# Antibody Fv design against a Pseudomonas winged helix-turn-helix protein

The target was a winged helix-turn-helix domain-containing protein from Pseudomonas.

Target sequence: MTRHSSTEQDRKMSEALRNGPVSTIEAAKNLDIVQPPNTIRRLRKKGHEIRTYWTHQSTEPGRPPHRVAKYILMREAS

Starting Fv, with heavy and light chains each numbered sequentially: VH: QVQLVQSGAEVKKPGASVKVSCKASGYTSDDDFYNWMRQAPGQGLEWMGWILVKGGITKYADKFQGRVTFTLDTSISTAYMELSRLRSDDTAVYYCARSESDTLILYYWGQGTLVTVSS VL: DVVMTQSPLSLPVTLGQPASISCRSSQSVVSSDGNKFLHWYLQKPGQSPQLLIYKVSNRASGVPDRFSGSGSGTDFTLKISRVEAEDVGVYYCMQTIRMTITFGQGTKLEIK

Structure prediction before any mutation:
Amino acid sequence: MTRHSSTEQDRKMSEALRNGPVSTIEAAKNLDIVQPPNTIRRLRKKGHEIRTYWTHQSTEPGRPPHRVAKYILMREAS
Amino acid sequence: QVQLVQSGAEVKKPGASVKVSCKASGYTSDDDFYNWMRQAPGQGLEWMGWILVKGGITKYADKFQGRVTFTLDTSISTAYMELSRLRSDDTAVYYCARSESDTLILYYWGQGTLVTVSS
Amino acid sequence: DVVMTQSPLSLPVTLGQPASISCRSSQSVVSSDGNKFLHWYLQKPGQSPQLLIYKVSNRASGVPDRFSGSGSGTDFTLKISRVEAEDVGVYYCMQTIRMTITFGQGTKLEIK
């Protein structure tokens, strides 16, 4: 199957979430996920219980931290 | 460095509840977890669950689901563990520990709180 | 649930001799992307546990280099190259995969 499909992005995101919280920045940079909120929406539709929380991160040197969404998997779909 | 100081020892009767506090001092991140463990006399360590500092999201080990509640008072950098409907086999030293940002590697441990449950 | 099984549970050792502790998990604690969710703690008599080794093989700050960790998948080993008196205590392996924690039963190291 293709490496850039929504199916592949969902697989990568769910695997990462099993092992810890994932920010939108980490999903884009490390997992090549194009639009992390869309990936999360699809995973929620499949029955995964995923909570969103907000934290502060500096995204560039010399800039103040700003709010970044993070996702935490509470329970996998059955 | 983070220091965790727990509340003092408690003696309880079966059926009662206990609430143990864990106060953090030093540099802390809001991307951390407080974890709670216990250790019965002469026994190994047993994980009870975690609470995420930011937003208060909790996960409880299955064994304790329904009897334990974790809470936070972020204004005083303090986490709480409350265990209800105590039994004599809940006698243990209860530990809090903090991970570093978004991992469960327990770098900092409190000194432990002995809770004795006896009739 | 991931069950962690330590061997041996009691380990009498002569000072200056090597020691080895085994930890086996019922499921892999290494993810497909290579992240490693296996750690080792020492609880000295009368003390809280302290981190020794994280992510299989990384020594925590201040831990002497006579401590080393190795393993993969479901089989892990903590080694002490030359046991010293200060090494007495109970050693625990701990897994953290899938945002849960399980400890091994503990290995009590004693000087004989």
């Amino acid at each position: 199957m293709t490496r850039h499909s929504s199916t592949e992005q969902d697989r990568k995101m769910s695997e990462a979430l099993r092992n810890g919280p994932v920010s939108t920045i980490e999903a884009a940079k490390n997992l090549d996920i194009v639009q992390p909120p869309n990936t999360i929406r699809r995973l929620r539709k499949k029955g995964h219980e995923i909570r969103t929380y907000w934290t502060h991160q500096s995204t560039e040197p010399g800039r103040p931290p700003h709010r970044v969404a993070k996702y935490i998997l509470m329970r996998e779909a059955s | 460095q983070v220091q965790l100081v727990q509340s003092g020892a408690e003696v309880k009767k079966p059926g009662a509840s206990v609430k143990v506090s864990c106060k953090a001092s030093g540099y802390t991140s809001d991307d951390d977890f407080y974890n709670w463990m216990r250790q019965a006399p002469g026994q190994g360590l047993e994980w009870m669950g975690w609470i995420l500092v930011k937003g208060g999201i909790t996960k409880y080990a299955d064994k304790f689901q329904g009897r334990v509640t974790f809470t936070l008072d972020t204004s005083i950098s303090t986490a709480y563990m409350e265990l209800s409907r105590l039994r004599s086999d809940d006698t243990a030293v209860y530990y809090c520990a903090r991970s570093e940002s978004d991992t469960l590697i327990l770098y900092y441990w409190g000194q432990g709180t002995l809770v004795t449950v006896s009739s | 649930d991931v069950v962690m099984t330590q061997s041996p549970l009691s380990l009498p050792v002569t000072l200056g001799q090597p020691a080895s502790i085994s930890c086996r998990s019922s499921q892999s604690v290494v993810s497909s992307d290579g992240n490693k969710f296996l750690h080792w703690y020492l609880q000295k008599p009368g003390q809280s546990p302290q981190l020794l080794i994280y992510k299989v093989s990384n020594r925590a700050s201040g831990v002497p280099d006579r401590f080393s960790g190795s393993g993969s998948g479901t089989d892990f080993t903590l080694k002490i190259s030359r046991v010293e008196a200060e090494d007495v205590g109970v050693y625990y392996c701990m897994q953290t995969i899938r945002m849960t924690i399980t400890f091994g039963q503990g290995t009590k190291l004693e000087i004989k």

Nothing here was measured experimentally; all structures and effects on binding were computational predictions.

## CDR-L1, CDR-H1 and CDR-H2

The first mutant carried light K36→I, at a CDR-L1 lysine that had no stable contact with the target. It was predicted to bind about as well as the starting Fv, which remained the working design. The isoleucine did not engage the target either. Elsewhere, heavy D31 lost its hydrogen bond to target Y53 and light M99 left target N19, at no apparent cost.

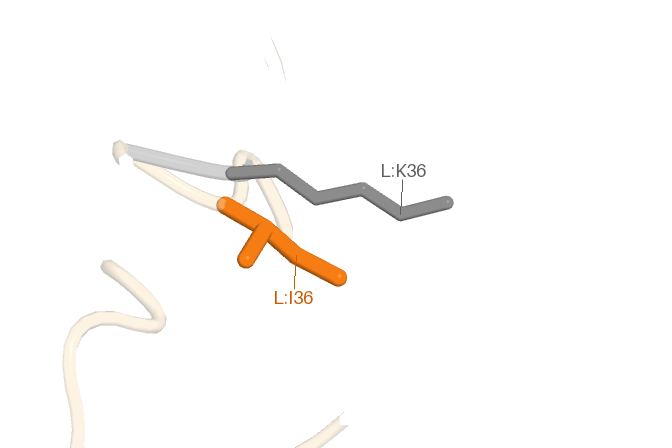
Light K36→I, with the old binder overlaid on the new pose, the old side chain gray and the new one orange; target residues, blue in close-ups, were too distant to draw. Throughout, dashed lines are the polar contacts of just the one model drawn; the text goes by what most predictions agree on, which may be fewer bonds.

Heavy D30→T replaced a CDR-H1 aspartate that only grazed target T55. This mutant was predicted to bind better and became the working design. The threonine formed no lasting contact, but heavy D102 no longer lay near the like charge of target E26. Reduced repulsion may have helped, although nothing at position 30 itself explained the gain.

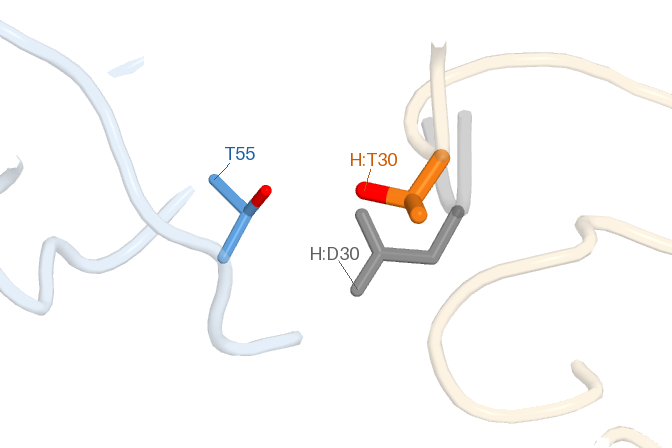
Heavy D30→T, shown with target T55.

In CDR-H2, heavy K54→A/T58→E changed a lysine resting against target Y53 and a threonine at the edge of target M74. The pair was predicted to bind better, and both replacements were carried forward. Alanine still packed against Y53 and glutamate only brushed M74, while heavy D102 lost its contact with target P21. The long, charged lysine was evidently unnecessary for packing on the tyrosine, but the benefit could not be assigned to either replacement alone.

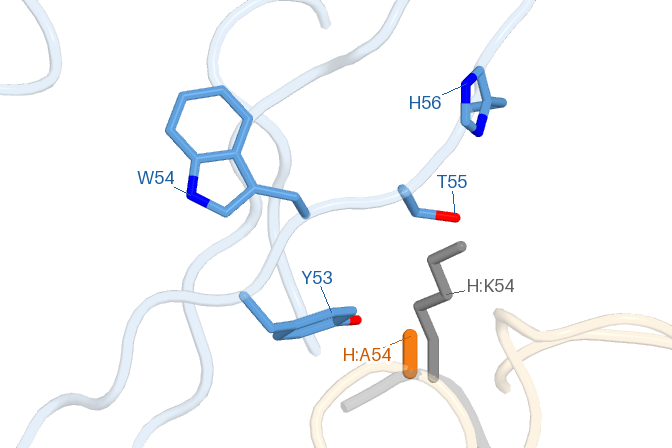
Heavy K54→A beside target Y53, W54, T55 and H56.

Heavy D31→Q/E58→L came next. In CDR-H1, D31 had hydrogen-bonded to target Y53, packed against target T55 and K70, and formed a salt bridge with that lysine; heavy E58 had little contact with target M74. The mutant was predicted to bind far worse and was dropped. Glutamine kept the T55 contact and hydrogen-bonded to the backbone of target H56, while leucine stayed peripheral. Heavy D102 and light S31 gained contacts, but heavy F33, A54 and I57 came away from target I72, Y53 and M74, respectively. Losing the salt bridge and this packing probably outweighed the gains, though the two replacements were not separated.

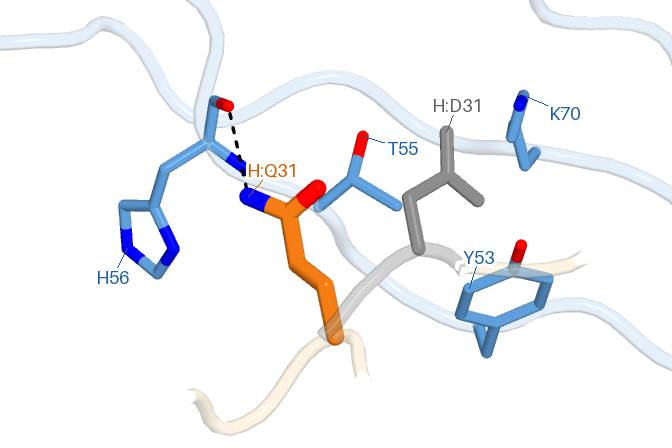
Heavy D31→Q among target Y53, T55, H56 and K70.

Heavy A54→P was combined with light S31→G/F37→N. The alanine had packed against target Y53; in CDR-L1, the serine had skimmed target N19 and the phenylalanine had leaned on it. Together they gave an Fv predicted to bind better, and all three entered the working design. Proline kept the Y53 contact, glycine made no stable contact, and asparagine hydrogen-bonded to N19. Heavy D31 added packing against Y53, and heavy K59 reached target M74, though near the positive charge of target R75. A polar partner for the N19 amide and a stiffer CDR-H2 were both plausible contributors.

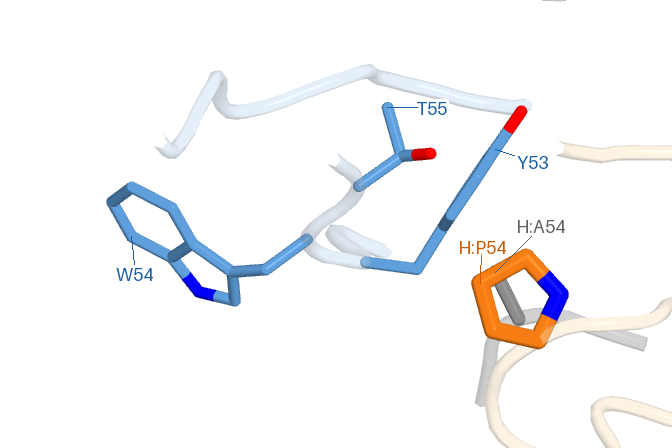
Heavy A54→P, shown with target Y53, W54 and T55.

## The target strand from K70 to M74

Heavy I57→L altered a CDR-H2 side chain that lay across target R51, Y53 and M74. Predicted binding was essentially unchanged, so isoleucine stayed. Leucine kept R51 and Y53 but lost M74, and a hydrogen bond involving backbone appeared between heavy T30 and target T55. The site seemed to tolerate either branching pattern in a hydrophobic residue of this size.

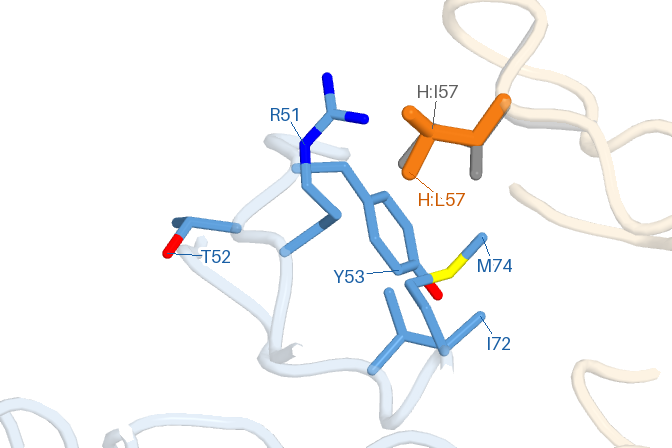
Heavy I57→L with target R51, T52, Y53, I72 and M74.

Also in CDR-H2, heavy W50→L exchanged a tryptophan that covered target I72 and M74. The mutant was predicted to bind worse, and tryptophan was retained. Leucine held on to neither residue, and the losses elsewhere included packing between light I97 and target R18. As the only replacement, it suggested that the broad indole ring was needed to reach this hydrophobic patch.

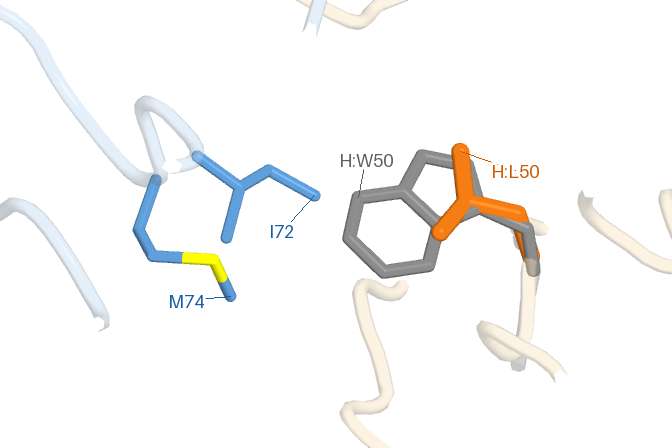
Heavy W50→L opposite target I72 and M74.

Heavy D102→E lengthened a CDR-H3 acid that touched target P21 and formed a salt bridge with target K70. The result was predicted to bind no better or worse, and it was not adopted. Glutamate preserved both interactions and added a hydrogen bond to target Y53. Meanwhile, heavy D31 gave up its Y53 contacts and its own K70 salt bridge, and bonded to target T55. The two acids appeared to trade partners with little net effect.

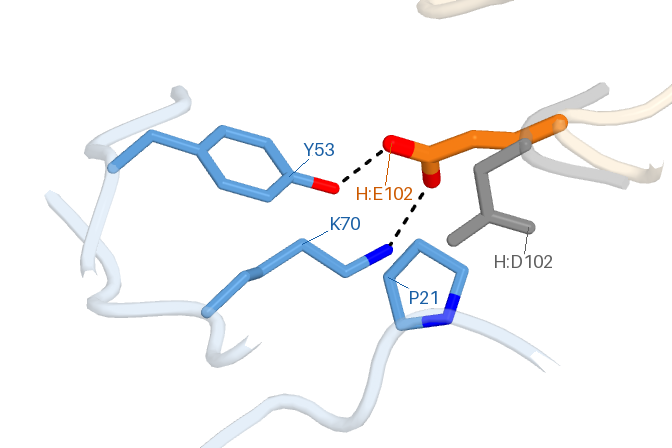
Heavy D102→E with target P21, Y53 and K70.

## The loops around target Y53 and N19

Heavy L52→E was paired with light S32→Y/N35→Y. The CDR-H2 leucine had packed against target Y53, while in CDR-L1 the serine had hydrogen-bonded to target E15 and the asparagine had rested on target N19. This combination was predicted to bind far worse and was discarded. The pose shifted: heavy E52 still met Y53, light Y32 lay against target A16 and N19 without the E15 bond, and light Y35 had no stable partner. Heavy F33 and D102 gained contacts with Y53, but heavy D31 lost its hold there and its salt bridge to target K70. A charge in a packing site, or bulky rings in place of small polar groups, could have been responsible.

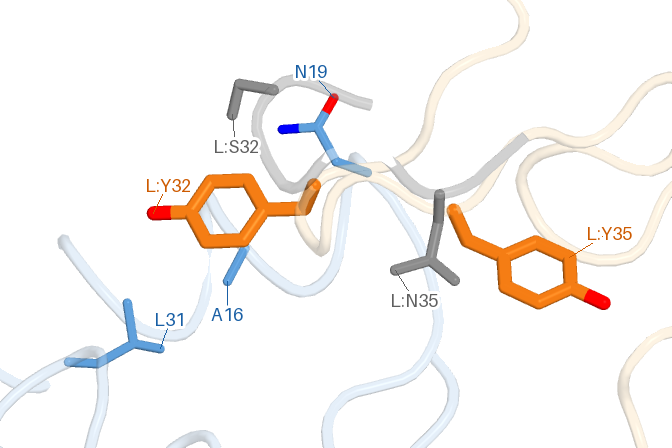
Light S32→Y/N35→Y near target A16, N19 and L31, with the old binder overlaid on the new pose.

Heavy T30→D restored the starting aspartate where threonine had only brushed target T55 and H56. The mutant was predicted to bind about equally well, and the working design kept threonine. Aspartate grazed T55, and heavy D31 lost its packing against target Y53. The earlier advantage of threonine therefore seemed to depend on the surrounding sequence.

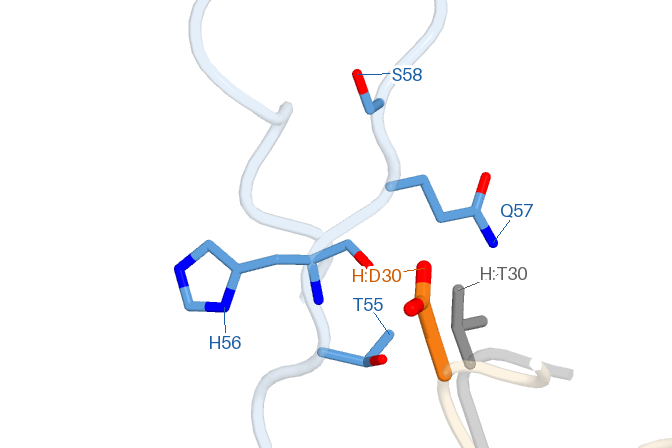
Heavy T30→D alongside target T55, H56, Q57 and S58.

Another mutant joined heavy T30→V/L52→I with light T96→E. Heavy L52 had packed against target Y53, whereas heavy T30 made only glancing contact with target T55 and H56, as did light T96, in CDR-L3, with target R18. It was predicted to bind far worse, leaving the working design unchanged. Valine remained marginal, isoleucine touched both Y53 and target I72, and glutamate found no steady partner. Heavy D31 switched its hydrogen bond from Y53 to T55, heavy D102 approached the like charge of target E26, and light R98 left target L73. These indirect changes may have mattered, but no single cause could be identified.

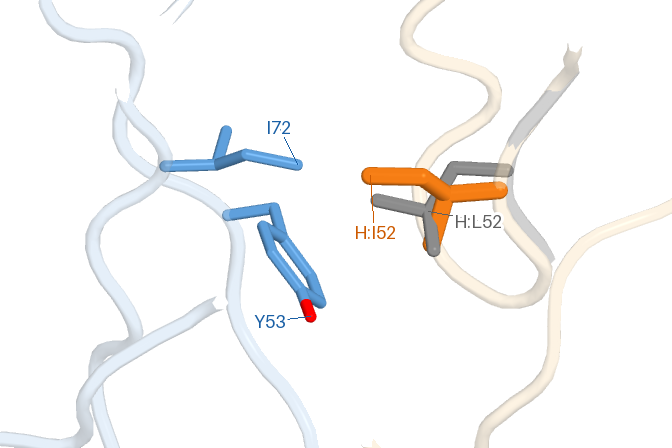
Heavy L52→I beside target Y53 and I72.

Heavy F33→I came with light N37→H/I97→D. The CDR-H1 phenylalanine had sat against target P21 and I72, the asparagine had hydrogen-bonded to target N19, and the CDR-L3 isoleucine had packed along target R18. Predicted to bind worse, this mutant was set aside. Histidine both bonded to and packed against N19, and aspartate formed a salt bridge with R18, but heavy I33 no longer held the target. Heavy D31 also lost target Y53, and light R98 lost target L73. The new salt bridge apparently could not offset these losses, among which the missing aromatic ring was a likely factor.

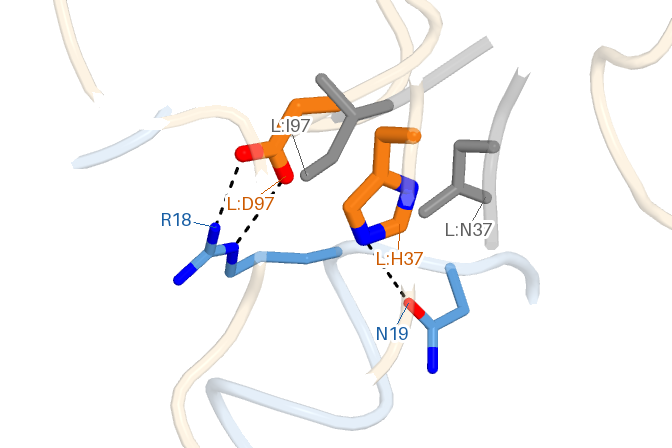
Light N37→H/I97→D with target R18 and N19.

Heavy F33→H/L52→Y changed both the phenylalanine on target P21 and I72 and the leucine on target Y53. The pair was predicted to bind far worse and was not kept. The complex could not be modelled reliably, so no new contacts could be assigned. Added polarity at one site and added bulk at the other might have disrupted packing, but that remained conjecture.

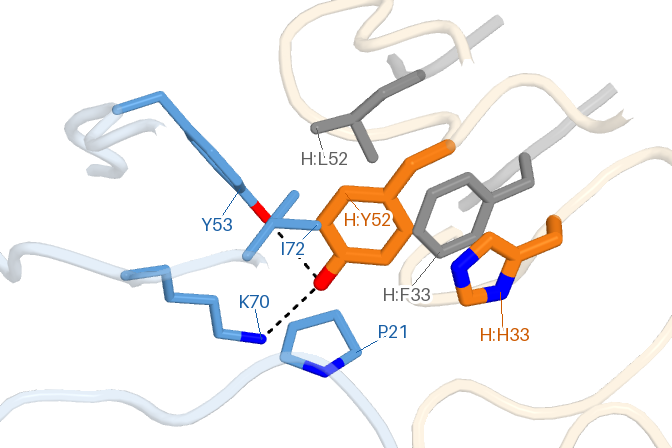
Heavy F33→H/L52→Y, drawn with target P21, Y53, K70 and I72.

Heavy T30→G and light N37→Q replaced a threonine at the fringe of target T55 and H56 and the asparagine bonded to target N19. This Fv was predicted to bind far worse, and neither replacement was retained. Neither new residue made a stable contact. Heavy D31 and P54 gained contacts with T55, but light S32 lost its bond to target E15 and heavy K59 left target M74. The longer amide may have fitted poorly at N19, or glycine may have loosened CDR-H1.

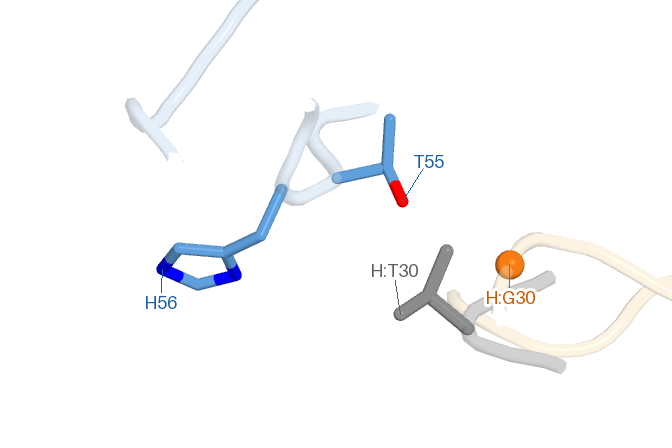
Heavy T30→G next to target T55 and H56.

## CDR-L3 at target R18 and E76

Light R98→K exchanged an arginine that packed against target R18, L73 and E76. It had also formed a salt bridge with E76 and a backbone-to-backbone hydrogen bond with R18, despite their like charges. The mutant was predicted to bind much as before, so arginine stayed. Lysine reproduced everything except the L73 contact, suggesting that either long, positive side chain could serve.

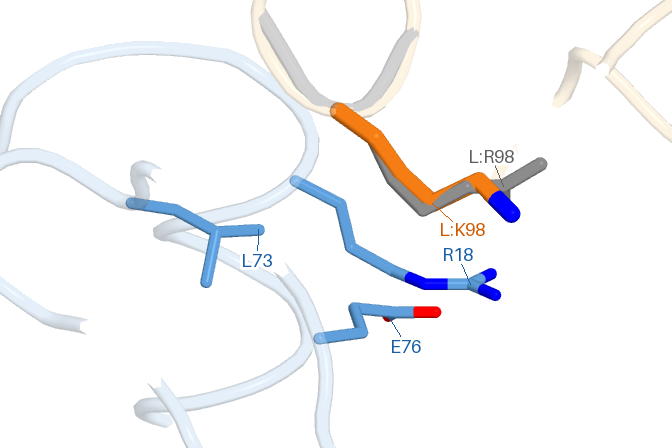
Light R98→K among target R18, L73 and E76.

## The whole interface

The best design overall carried heavy D30→T/K54→P/T58→E and light S31→G/F37→N. It was predicted to bind far better than the starting Fv, and its interface was modelled with confidence.

Final sequence: VH: QVQLVQSGAEVKKPGASVKVSCKASGYTSTDDFYNWMRQAPGQGLEWMGWILVPGGIEKYADKFQGRVTFTLDTSISTAYMELSRLRSDDTAVYYCARSESDTLILYYWGQGTLVTVSS VL: DVVMTQSPLSLPVTLGQPASISCRSSQSVVGSDGNKNLHWYLQKPGQSPQLLIYKVSNRASGVPDRFSGSGSGTDFTLKISRVEAEDVGVYYCMQTIRMTITFGQGTKLEIK

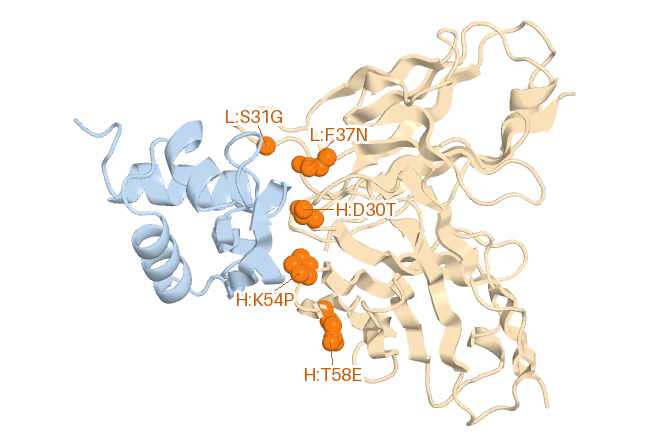
The final complex, with the target pale blue, the binder pale orange and side chains that differ from the start as orange spheres.

The predictions favored a hydrophobic heavy-chain surface over target P21, Y53, I72 and M74. It comprised aromatic rings at heavy F33 and W50, leucine at heavy 52, a compact residue such as proline at heavy 54, and isoleucine or leucine at heavy 57. Beside it, the acids heavy D31 and D102 paired with target K70, with glutamate tolerated at 102. Heavy K59 bonded to the backbone of target M74, and heavy D62 in the framework paired with target R75.

On the light chain, the predictions favored small polar residues, S32 facing target E15 and N35 and N37 facing target N19. These were joined by nonpolar packing from light I97 and M99, and by arginine or lysine at light 98 for target E76.

The clearest change to avoid was shrinking heavy W50 to leucine. Combined replacements also argued, less directly, against neutralizing heavy D31, replacing heavy F33 or L52, and enlarging the small polar residues of CDR-L1. Mutants that gained a hydrogen bond or salt bridge while losing aromatic packing on target I72 were still predicted to bind worse.